A tryptophan sits in the middle of this binding site, with aspartates close by and a pair of arginines off to one side. It belongs to our target, a DUF1642 domain-containing protein from Halobacillus, and facing it is a helical minibinder of 90 residues. All structures and binding effects here are predicted rather than measured, and could be mistaken.

The target sequence: MTVKLRKVADELEMIMEEYMAFFDRETYEVVRFPPGMYDDAEMGEPYEARIDWLEEDWEIANKVVQNKERFVELPDKWDINEYEIIEGFSYSIKDEQVRTRVLNAIRGRGAFRRFREHIEYHGLLEDWYKYKSDWYAEIAREWCEEHDIPYEE

The starting binder: SKEERILERKLARAENFMAMYTTWLAEIVKEYNEAVASGGSEEKLEEIIEDAMESINALQELDKYYARVQRQYNAAVEKRKREEGLEGLQ

The two are predicted to dock like this:
Amino acid sequence: MTVKLRKVADELEMIMEEYMAFFDRETYEVVRFPPGMYDDAEMGEPYEARIDWLEEDWEIANKVVQNKERFVELPDKWDINEYEIIEGFSYSIKDEQVRTRVLNAIRGRGAFRRFREHIEYHGLLEDWYKYKSDWYAEIAREWCEEHDIPYEE
Amino acid sequence: SKEERILERKLARAENFMAMYTTWLAEIVKEYNEAVASGGSEEKLEEIIEDAMESINALQELDKYYARVQRQYNAAVEKRKREEGLEGLQ
């Protein structure tokens, strides 16, 4: 049984800071729930007076905490150096004058915002999305290998 | 253990991000003061403020993340020491 790298990469691009995501080695599916539930489940807190729609998340969170070898946490946004992705793409720009302007724009504070503005202005959005997609696929592959997760391209 | 090494890498990476945003924030403060002194446009000043807010928010999120990973690392160390103690009793 294998997981498609694109599926893992897509999950990485969609992870929001208000959720934790885990790969289930038994089902080959990804489960998600708020980080607070993980902490509460680790401390053994009873789930009381919660909204009914959260009960399923709470059950999953407890399963994850109680079966830590079965569930592998996906990379967090802080495990991914997004600045390195931006810098790599910037160096790959073929037009020398555009490349220089973009590289200058990403130095120092506000790099992410200025990067987006410049690649939009210079018509590089589609090239950027392709580069980023390939980069996240590489991260997913390295993560699978590190955790002994069989995968397919 | 392999788990400890993975968590050590996460901590080191988080520390690098903290250093980067801290350095950027210091540069932003200096740039803001220079822009005010030189009569920078309102648009320029707002851009600098937005950059500062992004760095502040990132540092706040990093603080929470670092604390969580530190707890995971400490737990992994305690687990290894417990398992080593049991092997020593065999």

That tryptophan is the target's Trp78, and the binder's first and second helices both touch it. They also reach the target's Arg109, while the beginning of the first helix lies against target Glu146. Each variant is made from the current lead, the best design so far, which at first is the starting binder.

The first variant makes two replacements in the second helix, Leu62Trp and Arg71Tyr. Leu62 rests against target Trp78, and Arg71 forms a salt bridge with target Asp39. Following these replacements, the complex is predicted to be far less stable. No reliable binding arrangement emerges, so there are no new contacts to inspect. Crowding at Trp78 and loss of the salt bridge are both plausible causes.

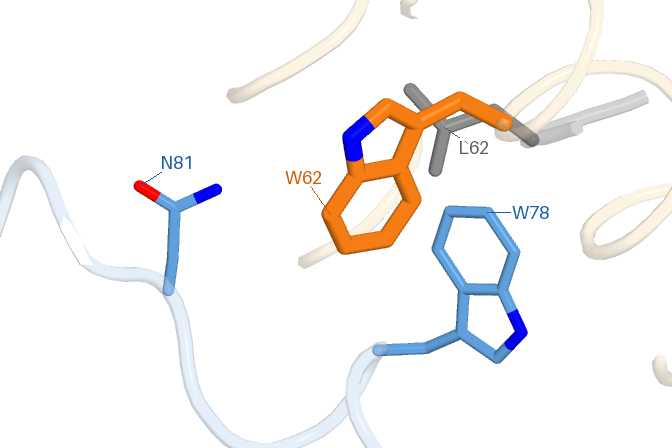
Leu62Trp beside target Trp78 and Asn81, with the old side chain in gray, the new one in orange and target residues in blue. Here and below, any dashes link polar atoms that lie close in one sampled model; the description keeps to bonds found in a majority of the models.

Glu50Arg reverses a charge on the second helix, where the glutamate has no lasting contact with the target. In summary, the prediction is a neutral change. The arginine ends up near the similarly charged target Arg113, apparently at little cost, and the current lead stays.

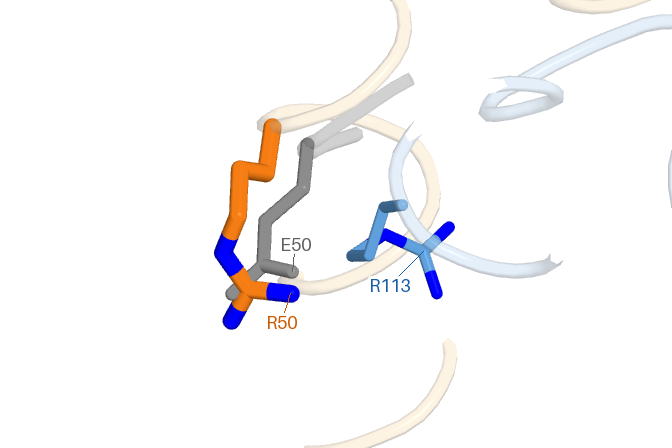
Glu50Arg with target Arg113.

Arg13Met replaces a first-helix arginine that lies against target Asp79 and hydrogen bonds to its backbone. The binder with Arg13Met is a stronger predicted hit than the current lead, and takes its place. Methionine keeps the packing without the hydrogen bond, and binder Met20 gains contact with target Tyr83. A flexible, uncharged side chain may simply fit this spot more comfortably.

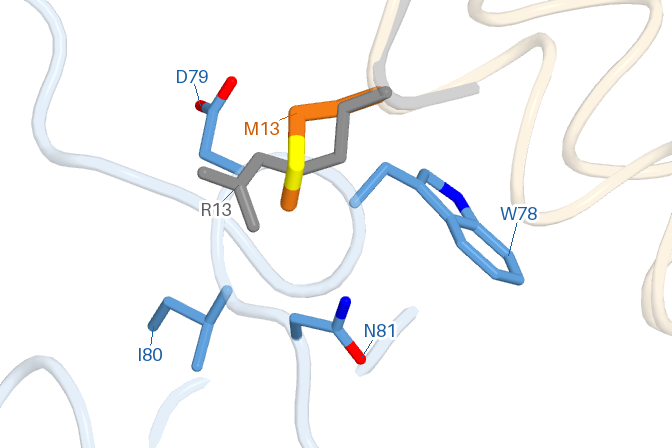
Arg13Met among target Trp78, Asp79, Ile80 and Asn81.

One turn earlier, Arg9Glu changes an arginine that forms a salt bridge with target Glu146. Following this replacement, the binder is expected to hold the target less tightly. Glu9 finds no steady partner, binder Lys2 stops packing against Glu146, and binder Met20 and Trp24 lose target Tyr83. The likely cause is putting a negative charge where the target offers another.

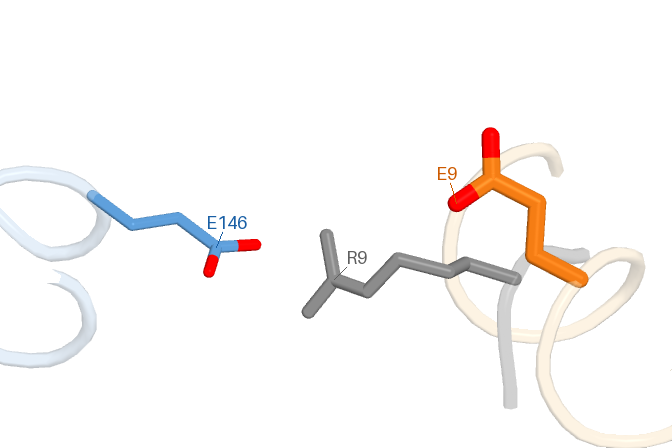
Arg9Glu with target Glu146.

Met13Asn swaps the methionine lying against target Asp79 for a shorter, polar residue. The change seems to do nothing to predicted binding, so Met13 stays. Asparagine only grazes target Trp78 and Asp79, and binder Glu61 loses its packing against Trp78. Since asparagine does about as well, the earlier gain may owe more to removing arginine than to adding methionine.

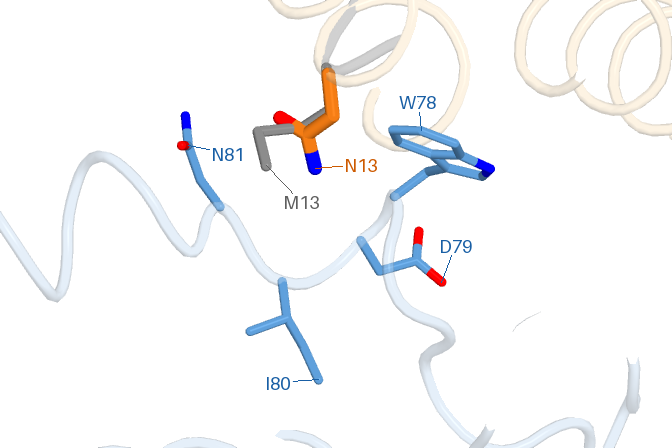
Met13Asn among target Trp78, Asp79, Ile80 and Asn81.

Phe17Val removes a first-helix ring that touches target Trp78 and Asn81. Relative to the current lead, this variant is predicted to bind about the same, and it is not kept. Valine reaches both residues, although binder Tyr21 loses contact with Trp78. The phenyl ring itself appears to be dispensable.

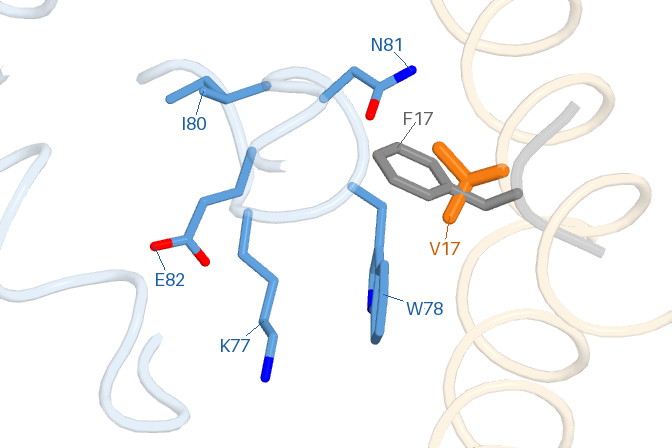
Phe17Val with target Lys77, Trp78, Ile80, Asn81 and Glu82.

Ala58Phe puts a large ring on the second helix, where alanine just brushes target Trp78. Following this replacement, the modelled complex is less stable. The ring does pack against Trp78, and binder Arg71 and Lys79 gain salt bridges to target Glu42 and Glu69, respectively. However, binder Met20 and Trp24 lose target Tyr83, and Trp24 also loses target Ala111. The added bulk may tilt the binder into a poorer overall fit.

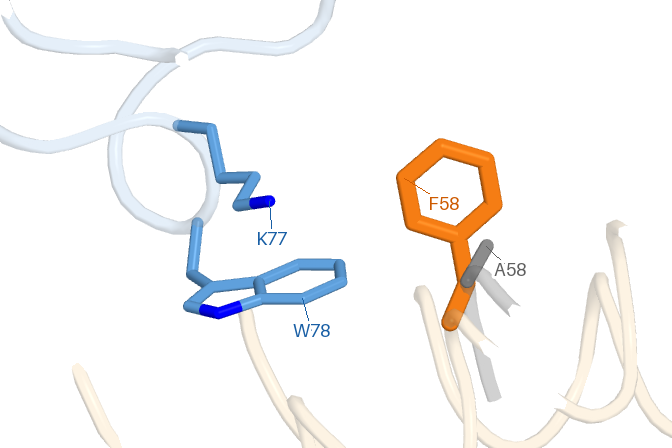
Ala58Phe beside target Lys77 and Trp78.

Met20Tyr and Glu31Asp come together on the first helix. Binder Met20 touches target Tyr83, while Glu31 lies along target Arg109 and pairs with its charge. The predicted result for the pair is a neutral change, and neither is carried forward. Tyr20 has no steady contact, and the shorter Asp31 keeps only the salt bridge. Binder Phe17 and Trp24 lose some packing, while Arg71 gains a bridge to target Glu42. Preserving the charge pair may be enough here, though opposing effects could be cancelling.

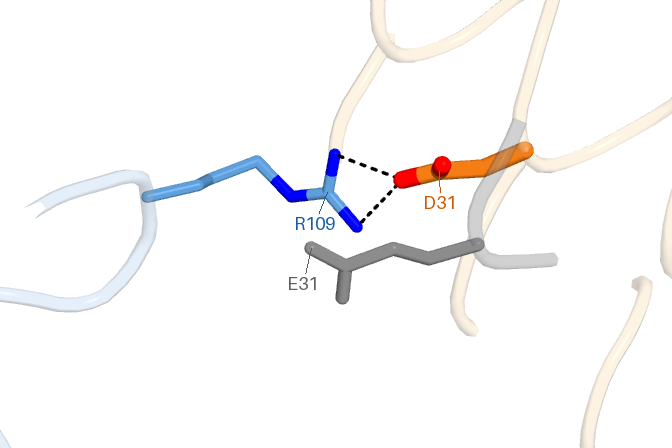
Glu31Asp with target Arg109.

Ile28Ala and Tyr65Lys alter one position on each helix. Ile28 leans on target Arg109, while Tyr65 touches target Asp76 and Trp78 and hydrogen bonds to Asp79. The binder with both is a stronger hit by prediction and becomes the current lead. Ala28 still touches Arg109, and Lys65 keeps the tyrosine's packing partners while forming salt bridges with both aspartates. Binder Ala58 settles against Trp78 and Arg71 pairs with target Glu42, although contacts with target Asn81 and Tyr83 are lost. Lysine looks well suited to this acidic patch, but this variant cannot divide the credit.

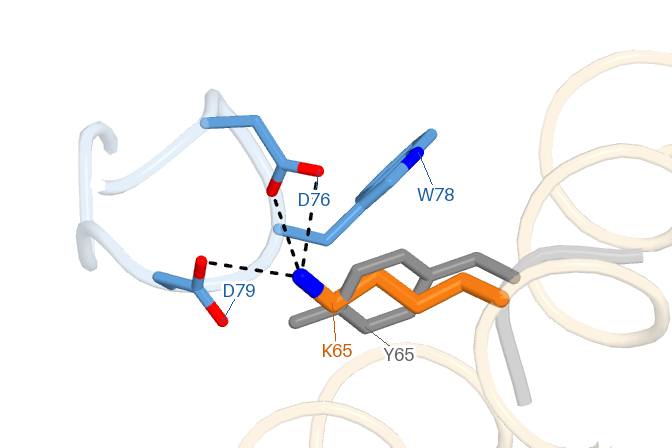
Tyr65Lys among target Asp76, Trp78 and Asp79.

Phe17His puts a polar ring in place of the phenylalanine resting on target Trp78. Following this replacement, the binder is expected to bind more tightly, and His17 joins the current lead. Histidine keeps the packing and adds hydrogen bonds to the backbone of target Trp78 and Ile80. Binder Met20 and Trp24 regain target Tyr83, and Glu27 hydrogen bonds to the backbone of target Arg109. Neither phenylalanine nor valine has a side chain that can make histidine's hydrogen bonds, which probably explains its advantage.

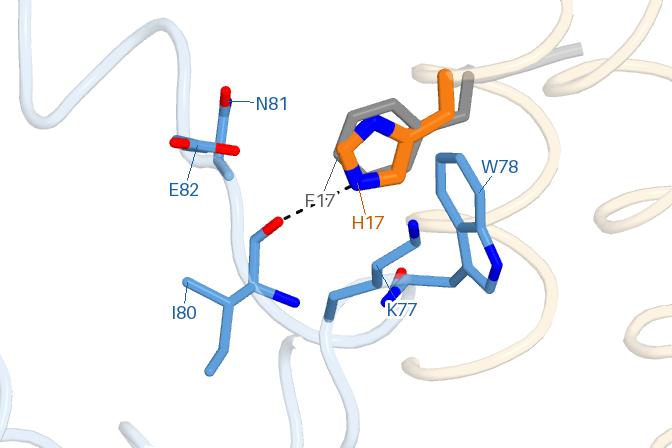
Phe17His with target Lys77, Trp78, Ile80, Asn81 and Glu82.

Trp24Lys replaces a first-helix tryptophan that spreads across target Tyr83, Gly108, Arg109, Ala111 and Phe112. The change seems to hurt predicted binding. Lysine makes no lasting contact, and binder Met20, Glu27 and Glu47 lose contacts too. A thin, positive side chain is presumably a poor substitute for a broad ring on a partly aromatic surface next to an arginine.

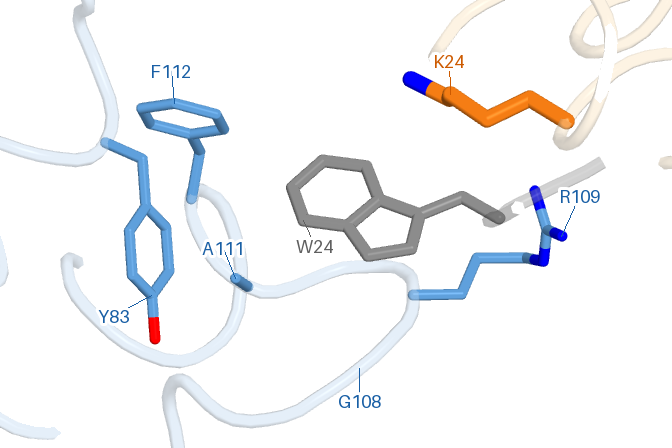
Trp24Lys with target Tyr83, Gly108, Arg109, Ala111 and Phe112.

Ala28Ile restores the starting residue where alanine now only skims target Arg109. Relative to the current lead, the prediction is that it binds worse. Isoleucine packs against Arg109, but binder Met20 and Trp24 lose target Tyr83, and Trp24 loses target Ala111. A small residue may let the neighbouring tryptophan seat better, although those same contacts have been lost before without penalty. The reversal suggests that Ala28 contributes to the gain it shared with Lys65.

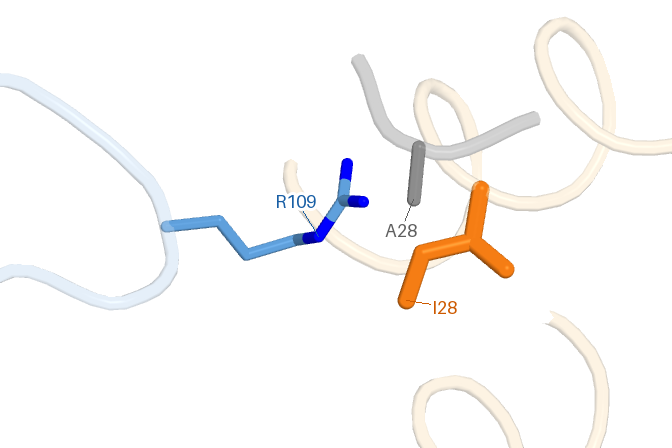
Ala28Ile beside target Arg109.

Ser55Ala removes a hydroxyl from a second-helix residue with no regular partner on the target. Following this replacement, the complex is computed to be about equally stable. Alanine makes no steady contact either, which is probably why it matters so little. The current lead keeps its serine.

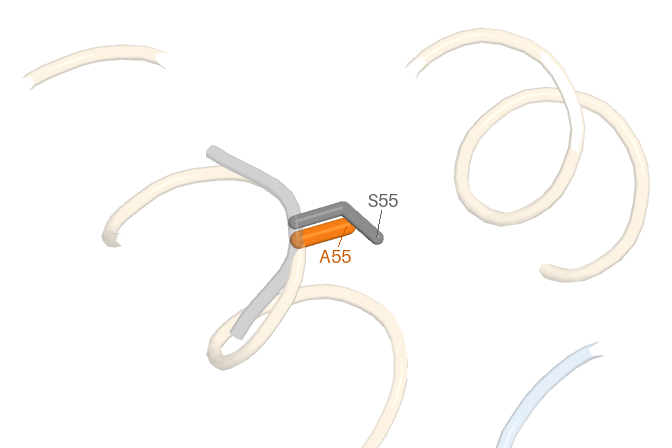
Ser55Ala, with no target residue near enough to be drawn.

Ile48Leu moves the branch point of a second-helix side chain that touches target Arg109. In summary, it is neutral for predicted binding and is not adopted. Leucine touches the same arginine, which also gains a salt bridge from binder Glu47 and a like-charged neighbour in binder Lys44. Either hydrophobic shape seems to serve.

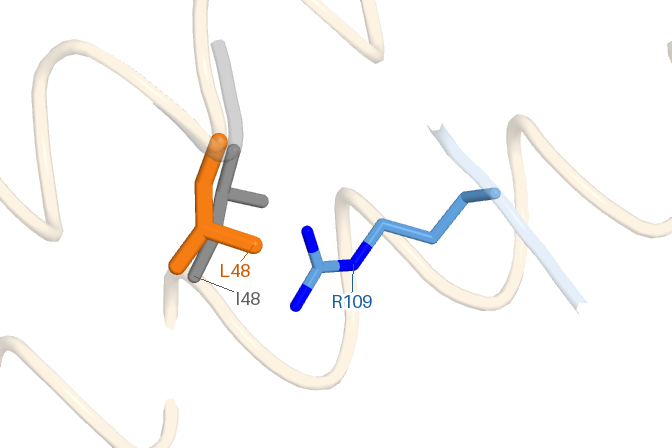
Ile48Leu beside target Arg109.

Glu47Ala and Ala58Glu remove one negative charge from the second helix and add another. Glu47 lies against target Arg113 in a salt bridge, and Ala58 touches target Trp78. The binder with this pair is a weaker predicted hit than the current lead. Ala47 loses hold of Arg113. Glu58 touches Trp78 and pairs with target Lys77, but also sits near the negative target Glu17. Binder Ile48 loses target Arg109, and the packing against target Tyr83 goes. The missing bridge, charge repulsion or extra bulk at position 58 could each be responsible.

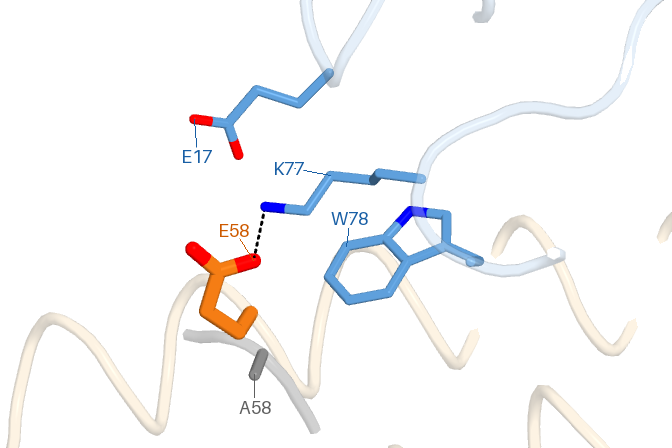
Ala58Glu with target Glu17, Lys77 and Trp78.

Glu31Leu and Leu62Glu exchange charged and hydrophobic character between the helices. Glu31 forms a salt bridge with target Arg109, and Leu62 sits against target Trp78. Following these replacements, the binder is expected to bind far less tightly. It shifts on the target, with Leu31 touching Arg109 and Glu62 hydrogen bonding to target Asn81. Binder His17 and Tyr21 find new partners, while Lys2 lets go of target Glu146 and Asp148. Both replacements plausibly mismatch their surroundings, since leucine cannot balance a charge and glutamate is costly to bury against a ring.

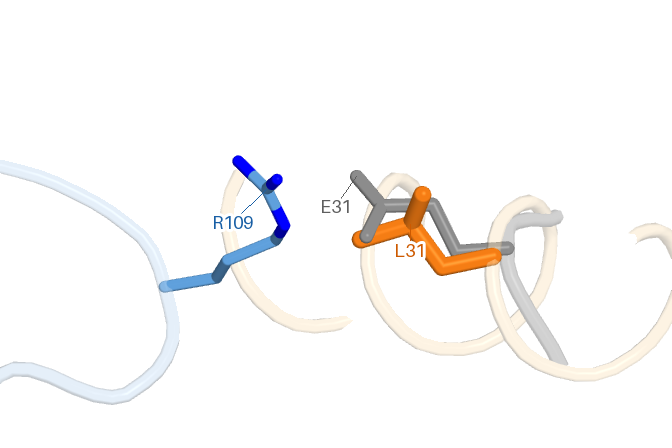
Glu31Leu with target Arg109, the old binder overlaid on the new pose.

Glu47Tyr and Leu62Ala change the second-helix partners of target Arg113 and Trp78, respectively. In the prediction, the combination seems to hurt. Tyrosine hardly reaches Arg113 and offers no salt bridge, while alanine still touches Trp78. Among other adjustments, binder His17 trades its backbone hydrogen bond at Trp78 for one at target Lys77, and binder Trp24 and Ile48 lose some packing. The lost charge pair and thinner cover for Trp78 are both reasonable explanations.

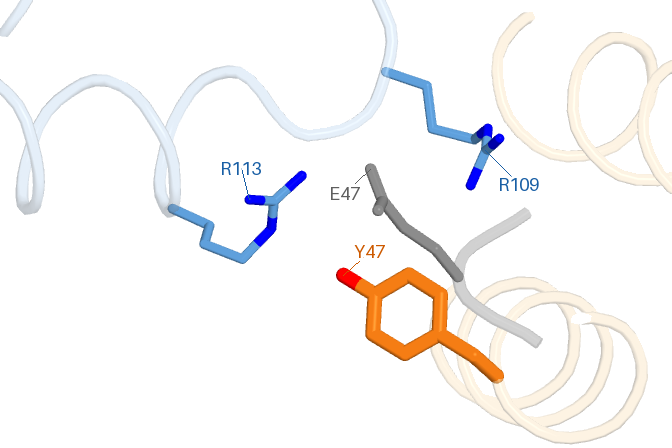
Glu47Tyr with target Arg109 and Arg113.

Lys2His sits at the beginning of the first helix, where lysine touches target Glu146, hydrogen bonds to its backbone and forms a salt bridge with target Asp148. Relative to the current lead, the modelled variant binds about the same, so Lys2 stays. Histidine keeps the Glu146 contacts and drops the salt bridge, suggesting that this peripheral charge pair adds little.

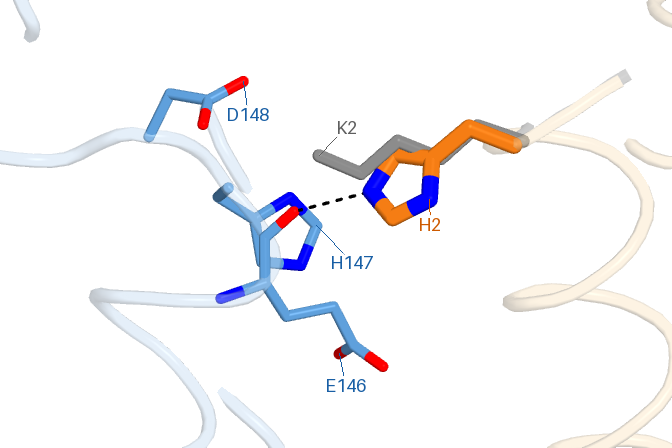
Lys2His with target Glu146, His147 and Asp148.

The best design overall carries Arg13Met, Phe17His, Ile28Ala and Tyr65Lys. It is predicted to bind far better than the starting binder, with a confidently modelled interface.

Its sequence: SKEERILERKLAMAENHMAMYTTWLAEAVKEYNEAVASGGSEEKLEEIIEDAMESINALQELDKKYARVQRQYNAAVEKRKREEGLEGLQ

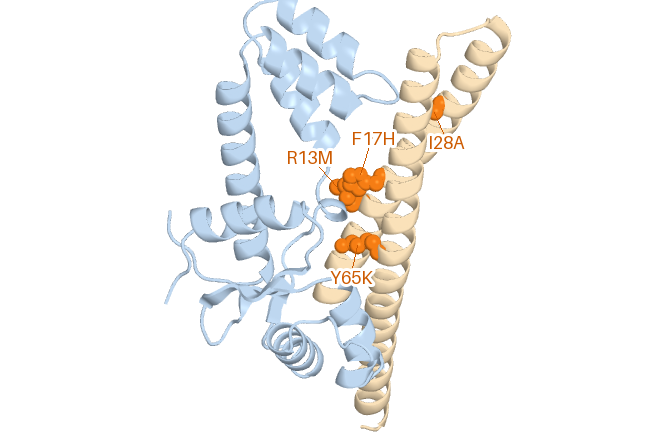
The whole final complex, with the target in pale blue, the binder in pale orange and side chains that differ from the start as orange spheres.

Around target Trp78, the predictions favor a close fit with well-placed polar groups. Binder position 17 does best with histidine, which packs against the ring and hydrogen bonds to the nearby backbone. Tyr21, a small Ala58 and a medium, hydrophobic Leu62 help enclose the ring. Every variant that changes Leu62 fares worse, though always with a second replacement. At position 13, uncharged methionine or asparagine is preferred to arginine.

Around target Arg109 and Arg113, they favor a broad aromatic residue at binder position 24, a small one at 28, and isoleucine or leucine at 48. Binder Glu31, Glu47 and Asp51 supply the opposing charges. The target's acidic patches are met by positive residues: binder Arg9 for Glu146, and Lys65 for Asp76 and Asp79, although that lysine is never tested alone. Binder positions 2, 50 and 55 tolerate the replacements tried.

The predictions argue against adding bulk at binder positions 28 and 58, trading Trp24 for lysine, or reversing the charge at position 9. With less certainty, because the evidence comes from paired replacements, they also discourage disturbing Leu62 or removing the acids that face the target's arginines.